Designing a minibinder against a Roadblock/LC7 family protein

The surface that the binder covers is a helix and the short loop leading into it, near the C-terminus of a Roadblock/LC7 family protein from Syntrophoarchaeum. It mixes lysines and an arginine with nonpolar residues, and the 80-residue minibinder meets it with a beta sheet. Every structure and every change in binding described here comes from computation, not from measurement.

Target sequence: MLNDILKNVDGSIAVAIAGYDGMPVASAQTDPNFSIEDAVASAAMGLTYSKKMMEDASAGKVKESMTTTDAAIFFLRPIDEEYWIGMALEANGNLGKARLEMKKAIPLVQKQLQ

Starting binder sequence: HLELYSITGEAQGNNYYFEMAVEHDGEDRTVNAYVEADGDDVKSAEFWDETLGSDVEDVYSDEDEEALEEIVAAAVKALQ

Modelled complex:
């Protein structure tokens, strides 16, 4: 499943399913030099803070978080209260395809984690 | 029996991502699309019914799938 997402998305670097404690449940990467463990730990903290901010502002639930840099795009989507899925892309990576593939993956991941 | 309520989308070069709110066979659905085009000429389209968690081709009639294709083709032209 995760390797198929990487193959389907031009410019993919890595993909992970993780908990908000920063622990990856599953991951795959195109670039072996990418530190997926460090990225997951940092992304979990960022999503946790975003969730708290939106709760405090009564702004609803976080649906996605995206951070763009001069080198990469990091795209994160909550799955439920315990898990999230995230993808790292090259700066010119195919974001639209990544969004579609991650949305398609969510019900499959939810079924696996039950 | 497909009716469009709304469509939003964005382009990244010749690639497009759309979200559509539709009524399909009397039910409200959210359908996602990834589209590759050449100018205003749609080359391929993939559709996902987010409400059902299914590929559109598995659950929609050929007629309704063709209606979705026409919707995204018009949206691509509108974004030119």
């Amino acid at each position: 499943m995760l390797n198929d997402i990487l193959k389907n998305v031009d410019g993919s670097i890595a993909v992970a399913i993780a908990g908000y404690d920063g622990m990856p449940v599953a991951s795959a990467q195109t670039d072996p030099n990418f530190s997926i463990e460090d990225a997951v730990a940092s992304a979990a903290m960022g999503l946790t803070y975003s969730k708290k901010m939106m709760e405090d502002a009564s702004a609803g639930k976080v649906k996605e978080s995206m951070t763009t840099t001069d080198a990469a795009i990091f795209f994160l989507r909550p799955i439920d209260e315990e898990y999230w899925i995230g993808m790292a892309l090259e700066a010119n990576g195919n974001l639209g395809k990544a969004r579609l593939e991650m949305k398609k993956a969510i019900p499959l991941v939810q079924k696996q984690l039950q | 029996h497909l009716e469009l309520y709304s469509i939003t989308g964005e382009a990244q070069g010749n690639n497009y991502y759309f979200e559509m709110a539709v009524e399909h066979d009397g039910e409200d659905r959210t359908v996602n699309a990834y589209v590759e085009a050449d100018g205003d000429d749609v080359k391929s389209a993939e559709f996902w019914d987010e409400t059902l968690g299914s590929d559109v081709e598995d659950v929609y009639s050929d007629e309704d799938e063709e209606a979705l294709e026409e919707i995204v083709a018009a949206a691509v032209k509108a974004l030119q």

All mutations are in the binder, and each variant is built on, and compared with, the best design so far.

1. What happens with Q12E and E50H? Binder Q12 hydrogen-bonds to the backbone of target G93 and L95, while E50, in a loop, forms a salt bridge with target K103. Prediction: Computed binding goes down sharply, and no reliable pose emerges. Glutamate cannot donate a hydrogen bond as glutamine does, and histidine gives up the negative charge beside K103. Either could be responsible.

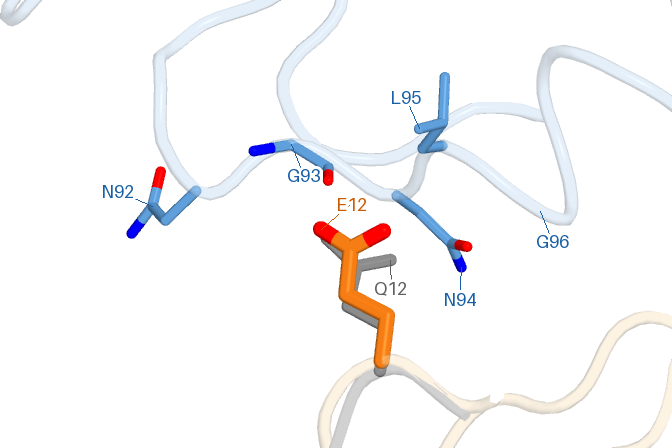
Q12E overlaid on the earlier pose near target G93 and L95, with the old side chain gray, the new one orange and target residues blue. These views use one predicted model apiece and draw its polar contacts as dashes; the text counts only contacts that most of the models share.

2. How do E19L, N32A and E50N fare together? All three sites face target K103: E19 and E50 form salt bridges with it, and N32 a hydrogen bond. Prediction: The variant is far inferior by the score, with no dependable placement on the target. Removing the lysine's acidic partners and its hydrogen bond at once probably leaves its charge poorly compensated.

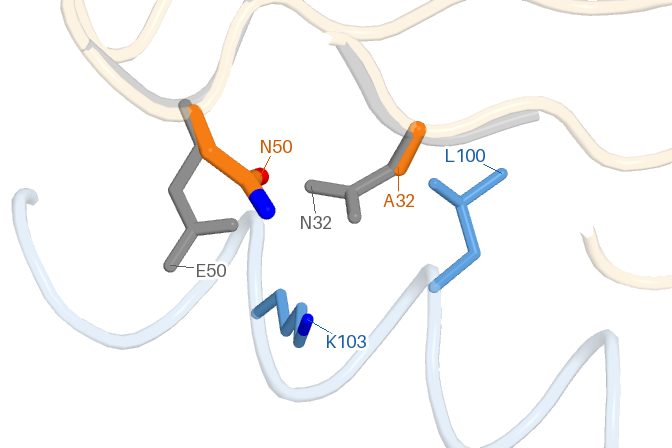
E50N and N32A overlaid on the earlier pose, with target L100 and K103.

3. What about E19S with W48V? Binder E19 pairs with target K103 from strand 2, and W48 lies against target K104 from strand 4. Prediction: The pair is predicted to destabilize the complex greatly, leaving the pose uncertain. Serine is short and uncharged, and valine offers much less surface than an aromatic ring, so both may cost contact.

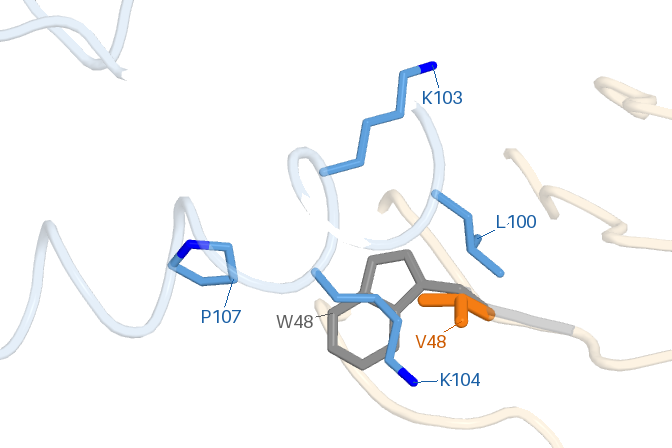
W48V overlaid on the earlier pose, with target L100, K103, K104 and P107.

4. What follows from E50Y and G53A? Binder E50 rests against target K103 and pairs with its charge; G53, on strand 5, has no steady contact. Prediction: Computed binding goes up, and both mutations are carried forward. Y50 packs against target K103, I106 and P107, A53 touches P107, and W48 adds packing and a backbone hydrogen bond with K103. Binder Y17 and N32 lose their hydrogen bonds to K103, and D55 its salt bridge to target K104. Covering the nonpolar I106 and P107 seems to outweigh these losses, though neither mutation is isolated.

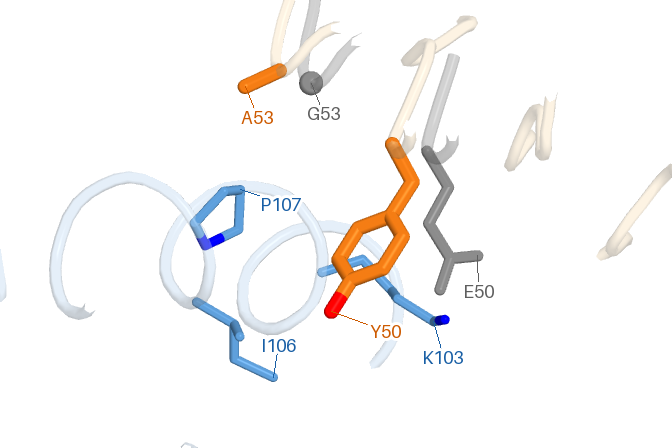
E50Y and G53A with target K103, I106 and P107.

5. What do W48F, E69R and A78Q bring? Binder W48 now packs against target K103 and K104 and hydrogen-bonds to the K103 backbone. E69 and A78 sit on the binder's helix, with no steady target contact. Prediction: This variant is superior by the score, and all three mutations are kept. F48 gives up the hydrogen bond but lies against target K104 and P107, and the D55 salt bridge to K104 returns. The smaller ring may fit this spot better, although the helix mutations could also contribute without touching the target.

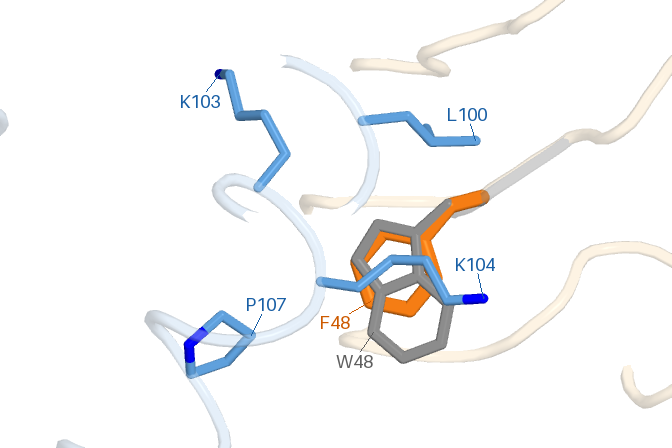
W48F with target L100, K103, K104 and P107.

6. What is the effect of Y5K, E57K and E66D? These sites lie on strand 1, a loop and the binder's helix, and none holds a contact with the target. Prediction: Computed binding is essentially unchanged, and the mutations are not kept. The new side chains stay clear of the target too. Binder D55 loses its salt bridge to target K104, which suggests that this pairing matters little.

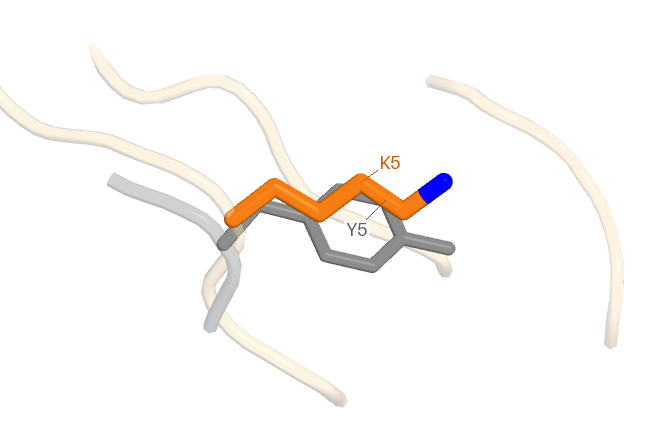
Y5K, with no target residue close enough to draw.

7. How does the complex respond to Q12N, Y34R and Y50F? Binder Q12 bonds to the backbone of target G93 and L95. Y34 hydrogen-bonds to target N94 and covers N94, G96, K97 and L100, while Y50 lies on target K103 and P107. Prediction: A large destabilization is predicted, and no trustworthy pose remains. Asparagine may be too short to reach the backbone, and arginine replaces a flat ring with a positive charge near K97. Y50F removes only a hydroxyl, but its share cannot be separated.

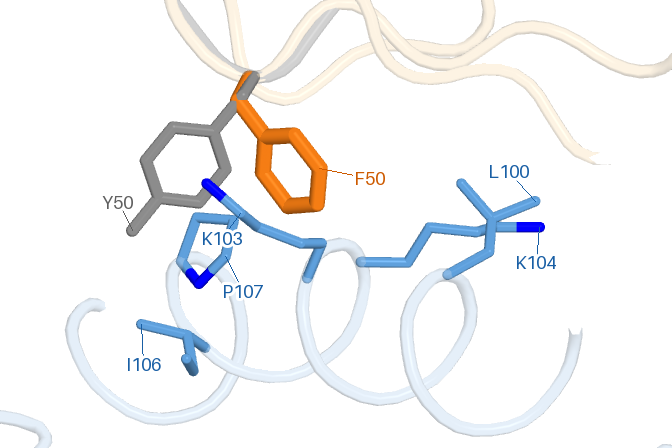
Y50F overlaid on the earlier pose, with target K103, I106 and P107.

8. What comes of E3V, E23V and E65Q? These glutamates, on strands 1 and 2 and the binder's helix, make no lasting target contact. Prediction: The variant is about level by the score and is set aside. Its new residues do not engage the target either, so negative charge away from the interface appears to count for little.

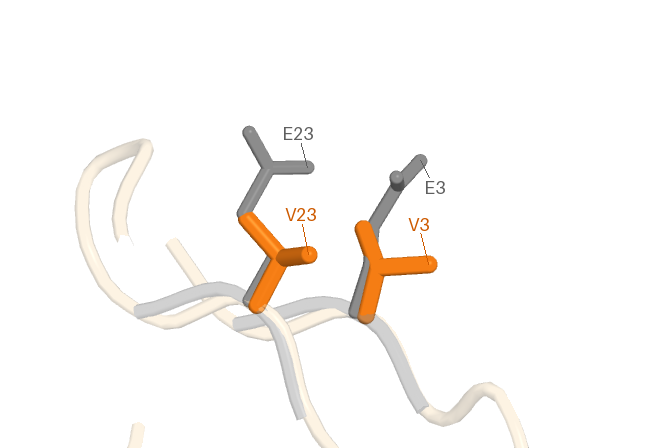
E3V and E23V, with no target residue close enough to draw.

9. And if Y5K is paired with E65Q? Neither the strand 1 tyrosine nor the helix glutamate steadily touches the target. Prediction: The complex is predicted to be about as stable as before, and the best design so far stands. Neither replacement gains a contact. The bridge from binder D55 to target K104 again disappears at no evident cost.

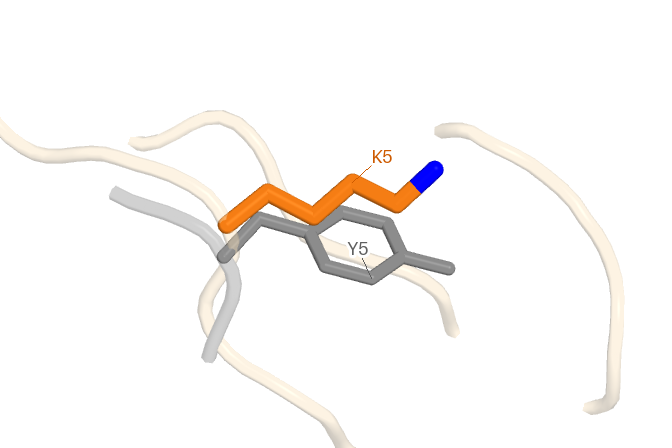
Y5K, with no target residue within drawing range.

10. Where do E10D and N15R lead? Binder E10, on strand 1, forms a salt bridge with target R99, and N15, on strand 2, only grazes target N94. Prediction: Computed binding goes down. The new aspartate still pairs with R99, while R15 packs against N94 and forms a salt bridge with the target's own D10. The contacts therefore do not explain the decline; a shorter acid may pair less comfortably, or the flexible arginine may be costly to hold in place.

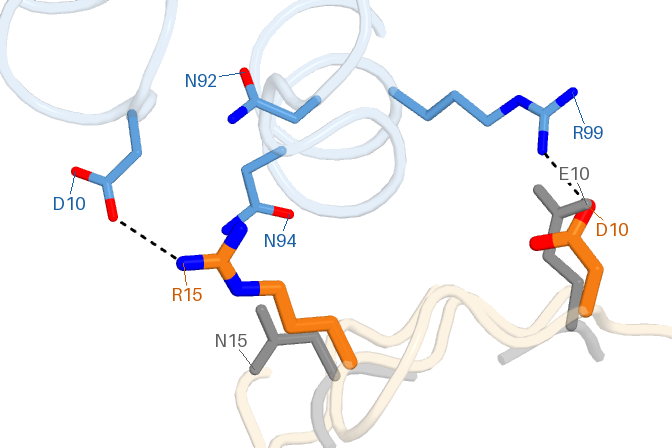
N15R and E10D with the target's D10, N94 and R99.

11. What do Y17F and E46Q do? Binder Y17 lies over target G96, R99 and L100. E46, on strand 4, forms salt bridges with target K97 and K104 and touches L100, though the like-charged target E101 is nearby. Prediction: They are predicted to destabilize the complex. F17 keeps the ring's packing, whereas Q46 retains only the L100 contact. The lost salt bridges are the likelier cause, apparently outweighing any relief from E101, but the missing tyrosine hydroxyl may matter too.

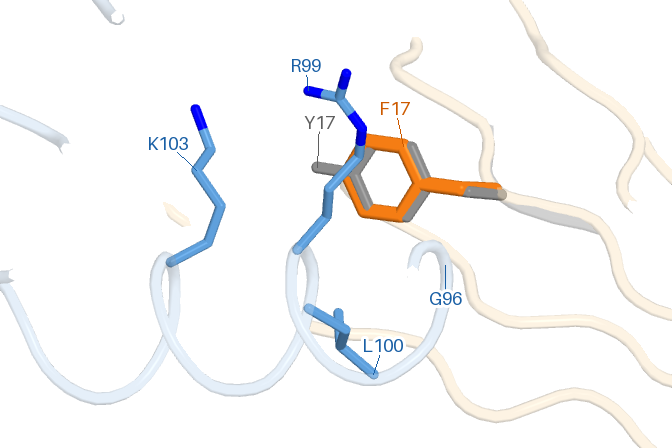
Y17F with target G96, R99, L100 and K103.

12. What results from combining Y5K, E23V and E66D? None of the three original residues has a steady partner on the target. Prediction: By the score there is no real difference, so nothing is carried forward. The replacements also make no steady contact, consistent with these sites tolerating change.

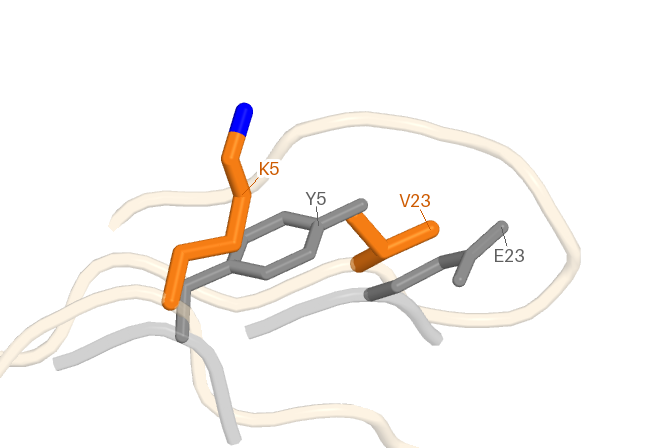
Y5K and E23V, with no target residue near enough to show.

13. How about A33I and Y50D? Binder A33, on strand 3, just brushes target L100, and Y50 packs against target K103 and P107. Prediction: The variant is markedly inferior by the score. I33 still only brushes L100. D50 forms a salt bridge with K103 but loses the ring's packing, while binder F48 leaves P107 and binder E10 parts from target R99. As in variant 4, nonpolar cover seems worth more at position 50 than a charge pair, although the bulkier isoleucine could also disturb the binder's fold.

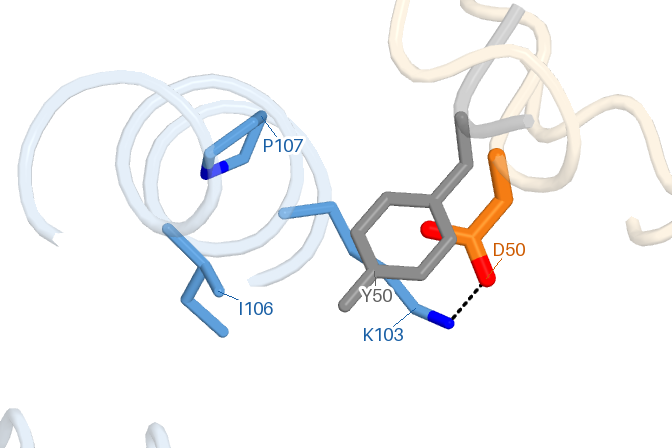
Y50D with target K103, I106 and P107.

14. What is the outcome of H1S and A75G? H1 is at the binder's N-terminus and A75 is in its helix, neither in steady contact with the target. Prediction: The variant is superior by the score and becomes the best design so far, with both mutations retained. Neither new residue engages the target, and the contacts offer no explanation for the gain.

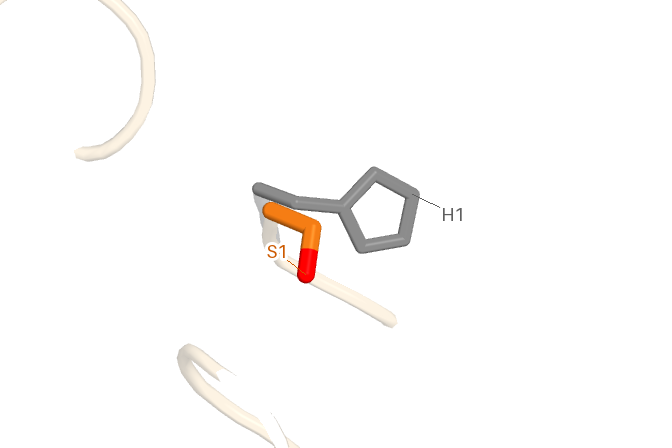
H1S, with no target residue close enough to draw.

15. What happens under E46R and A53P? Binder E46 bridges target K97 and K104, touches L100 and sits near E101; A53 rests on target P107. Prediction: Computed binding falls steeply, and the binder has no well-defined position. Arginine might suit E101, but it would face lysines that probably repel it. Proline, lacking a backbone NH, may also distort strand 5.

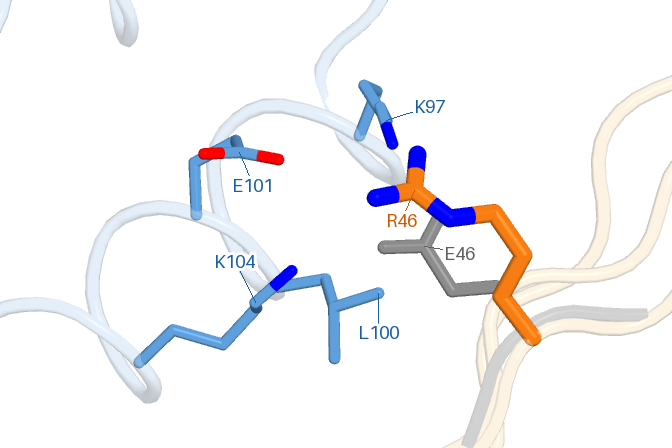
E46R overlaid on the earlier pose, with target K97, L100, E101 and K104.

16. How do N15Q and E19K play out? Binder N15 makes only glancing contact with target N94, and E19 forms a salt bridge with target K103. Prediction: The complex is predicted to be strongly destabilized, with no credible pose. Turning an attraction to K103 into a repulsion is the natural suspect. Every variant that replaces E19 fares badly, though each carries another mutation as well.

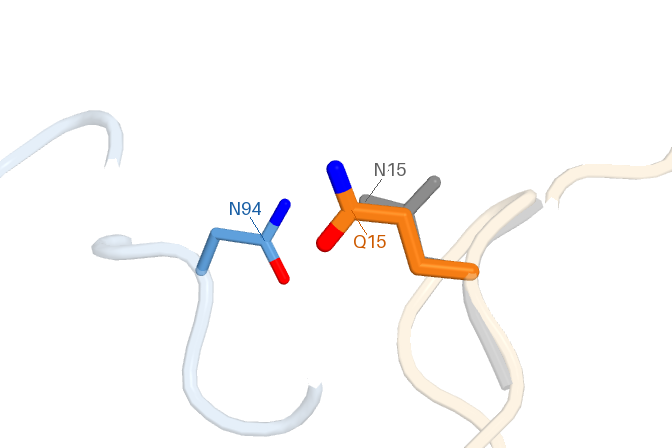
N15Q overlaid on the earlier pose, with target N94.

17. What about N15S together with N32H? Binder N15 lies at the edge of target N94, and N32, on strand 3, now packs against target K103. Prediction: This variant is greatly inferior by the score, and its pose is unresolved. A histidine ring may crowd K103. Alternatively, N15 may support the binder's own shape, since all variants that replace it decline despite its faint target contact.

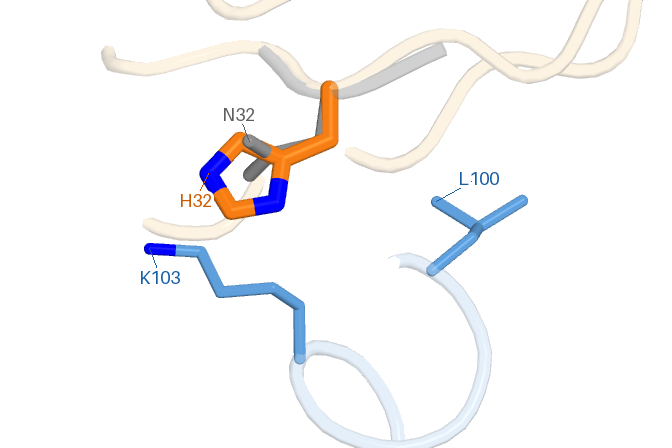
N32H overlaid on the earlier pose, with target L100 and K103.

18. What do E10W and Y17Q produce? Binder E10 pairs with target R99, and Y17 covers target G96, R99 and L100. Prediction: Computed binding goes down by a wide margin, without a reliable pose. Tryptophan cannot form the salt bridge, and glutamine lacks a ring to lie across the helix where glycine leaves room. Both losses plausibly contribute.

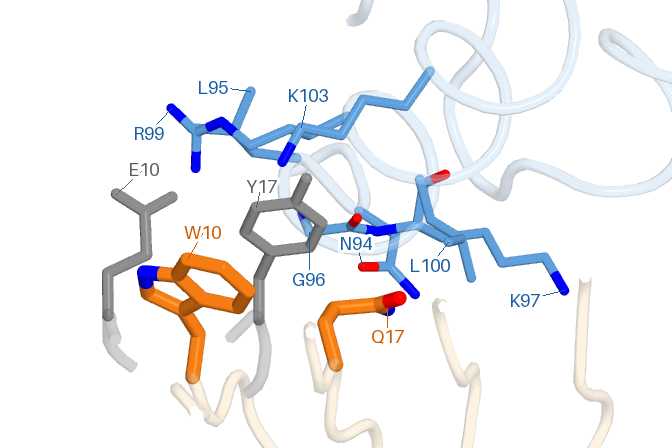
Y17Q and E10W with target G96, R99, L100 and K103.

The best design overall is variant 14, which carries H1S, W48F, E50Y, G53A, E69R, A75G and A78Q. It is far superior to the starting design by the score, and its interface is predicted with confidence.

Final binder sequence: SLELYSITGEAQGNNYYFEMAVEHDGEDRTVNAYVEADGDDVKSAEFFDYTLASDVEDVYSDEDEEALREIVAAGVKQLQ

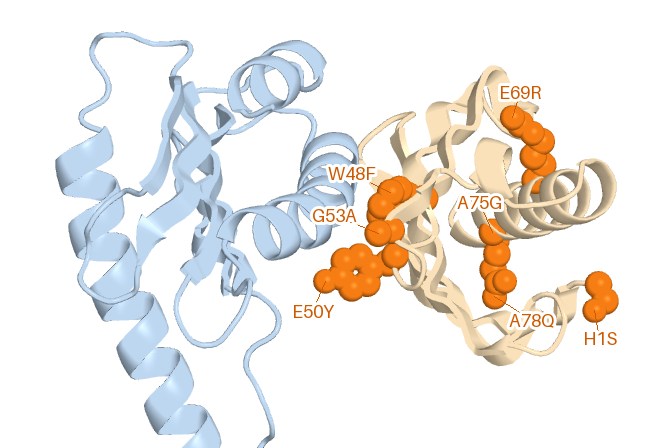
The whole final complex, with the target pale blue, the binder pale orange and side chains that differ from the start as orange spheres.

What, then, does this target want from a binder? Since mutations always come in groups, the lessons for single positions are inferences. The predictions favor aromatic rings along the target helix: binder Y17 and Y34 over target G96 and L100, and F48 and Y50, with a small A53, over target P107 and the neighboring K103, K104 and I106.

Around that packing they favor glutamates facing the target's positive charges: binder E10 at R99, E19 at K103, and E46 at K97 and K104. The bridge from binder D55 to K104 looks dispensable. They also favor keeping the binder's amides, with Q12 bonded to the backbone of target G93 and L95, N32 against K103, and N15 beside N94.

The changes to avoid, by these predictions, are neutralizing or reversing the interface glutamates, replacing the rings with small or polar side chains, putting proline in strand 5, and trading the cover over target P107 for another salt bridge.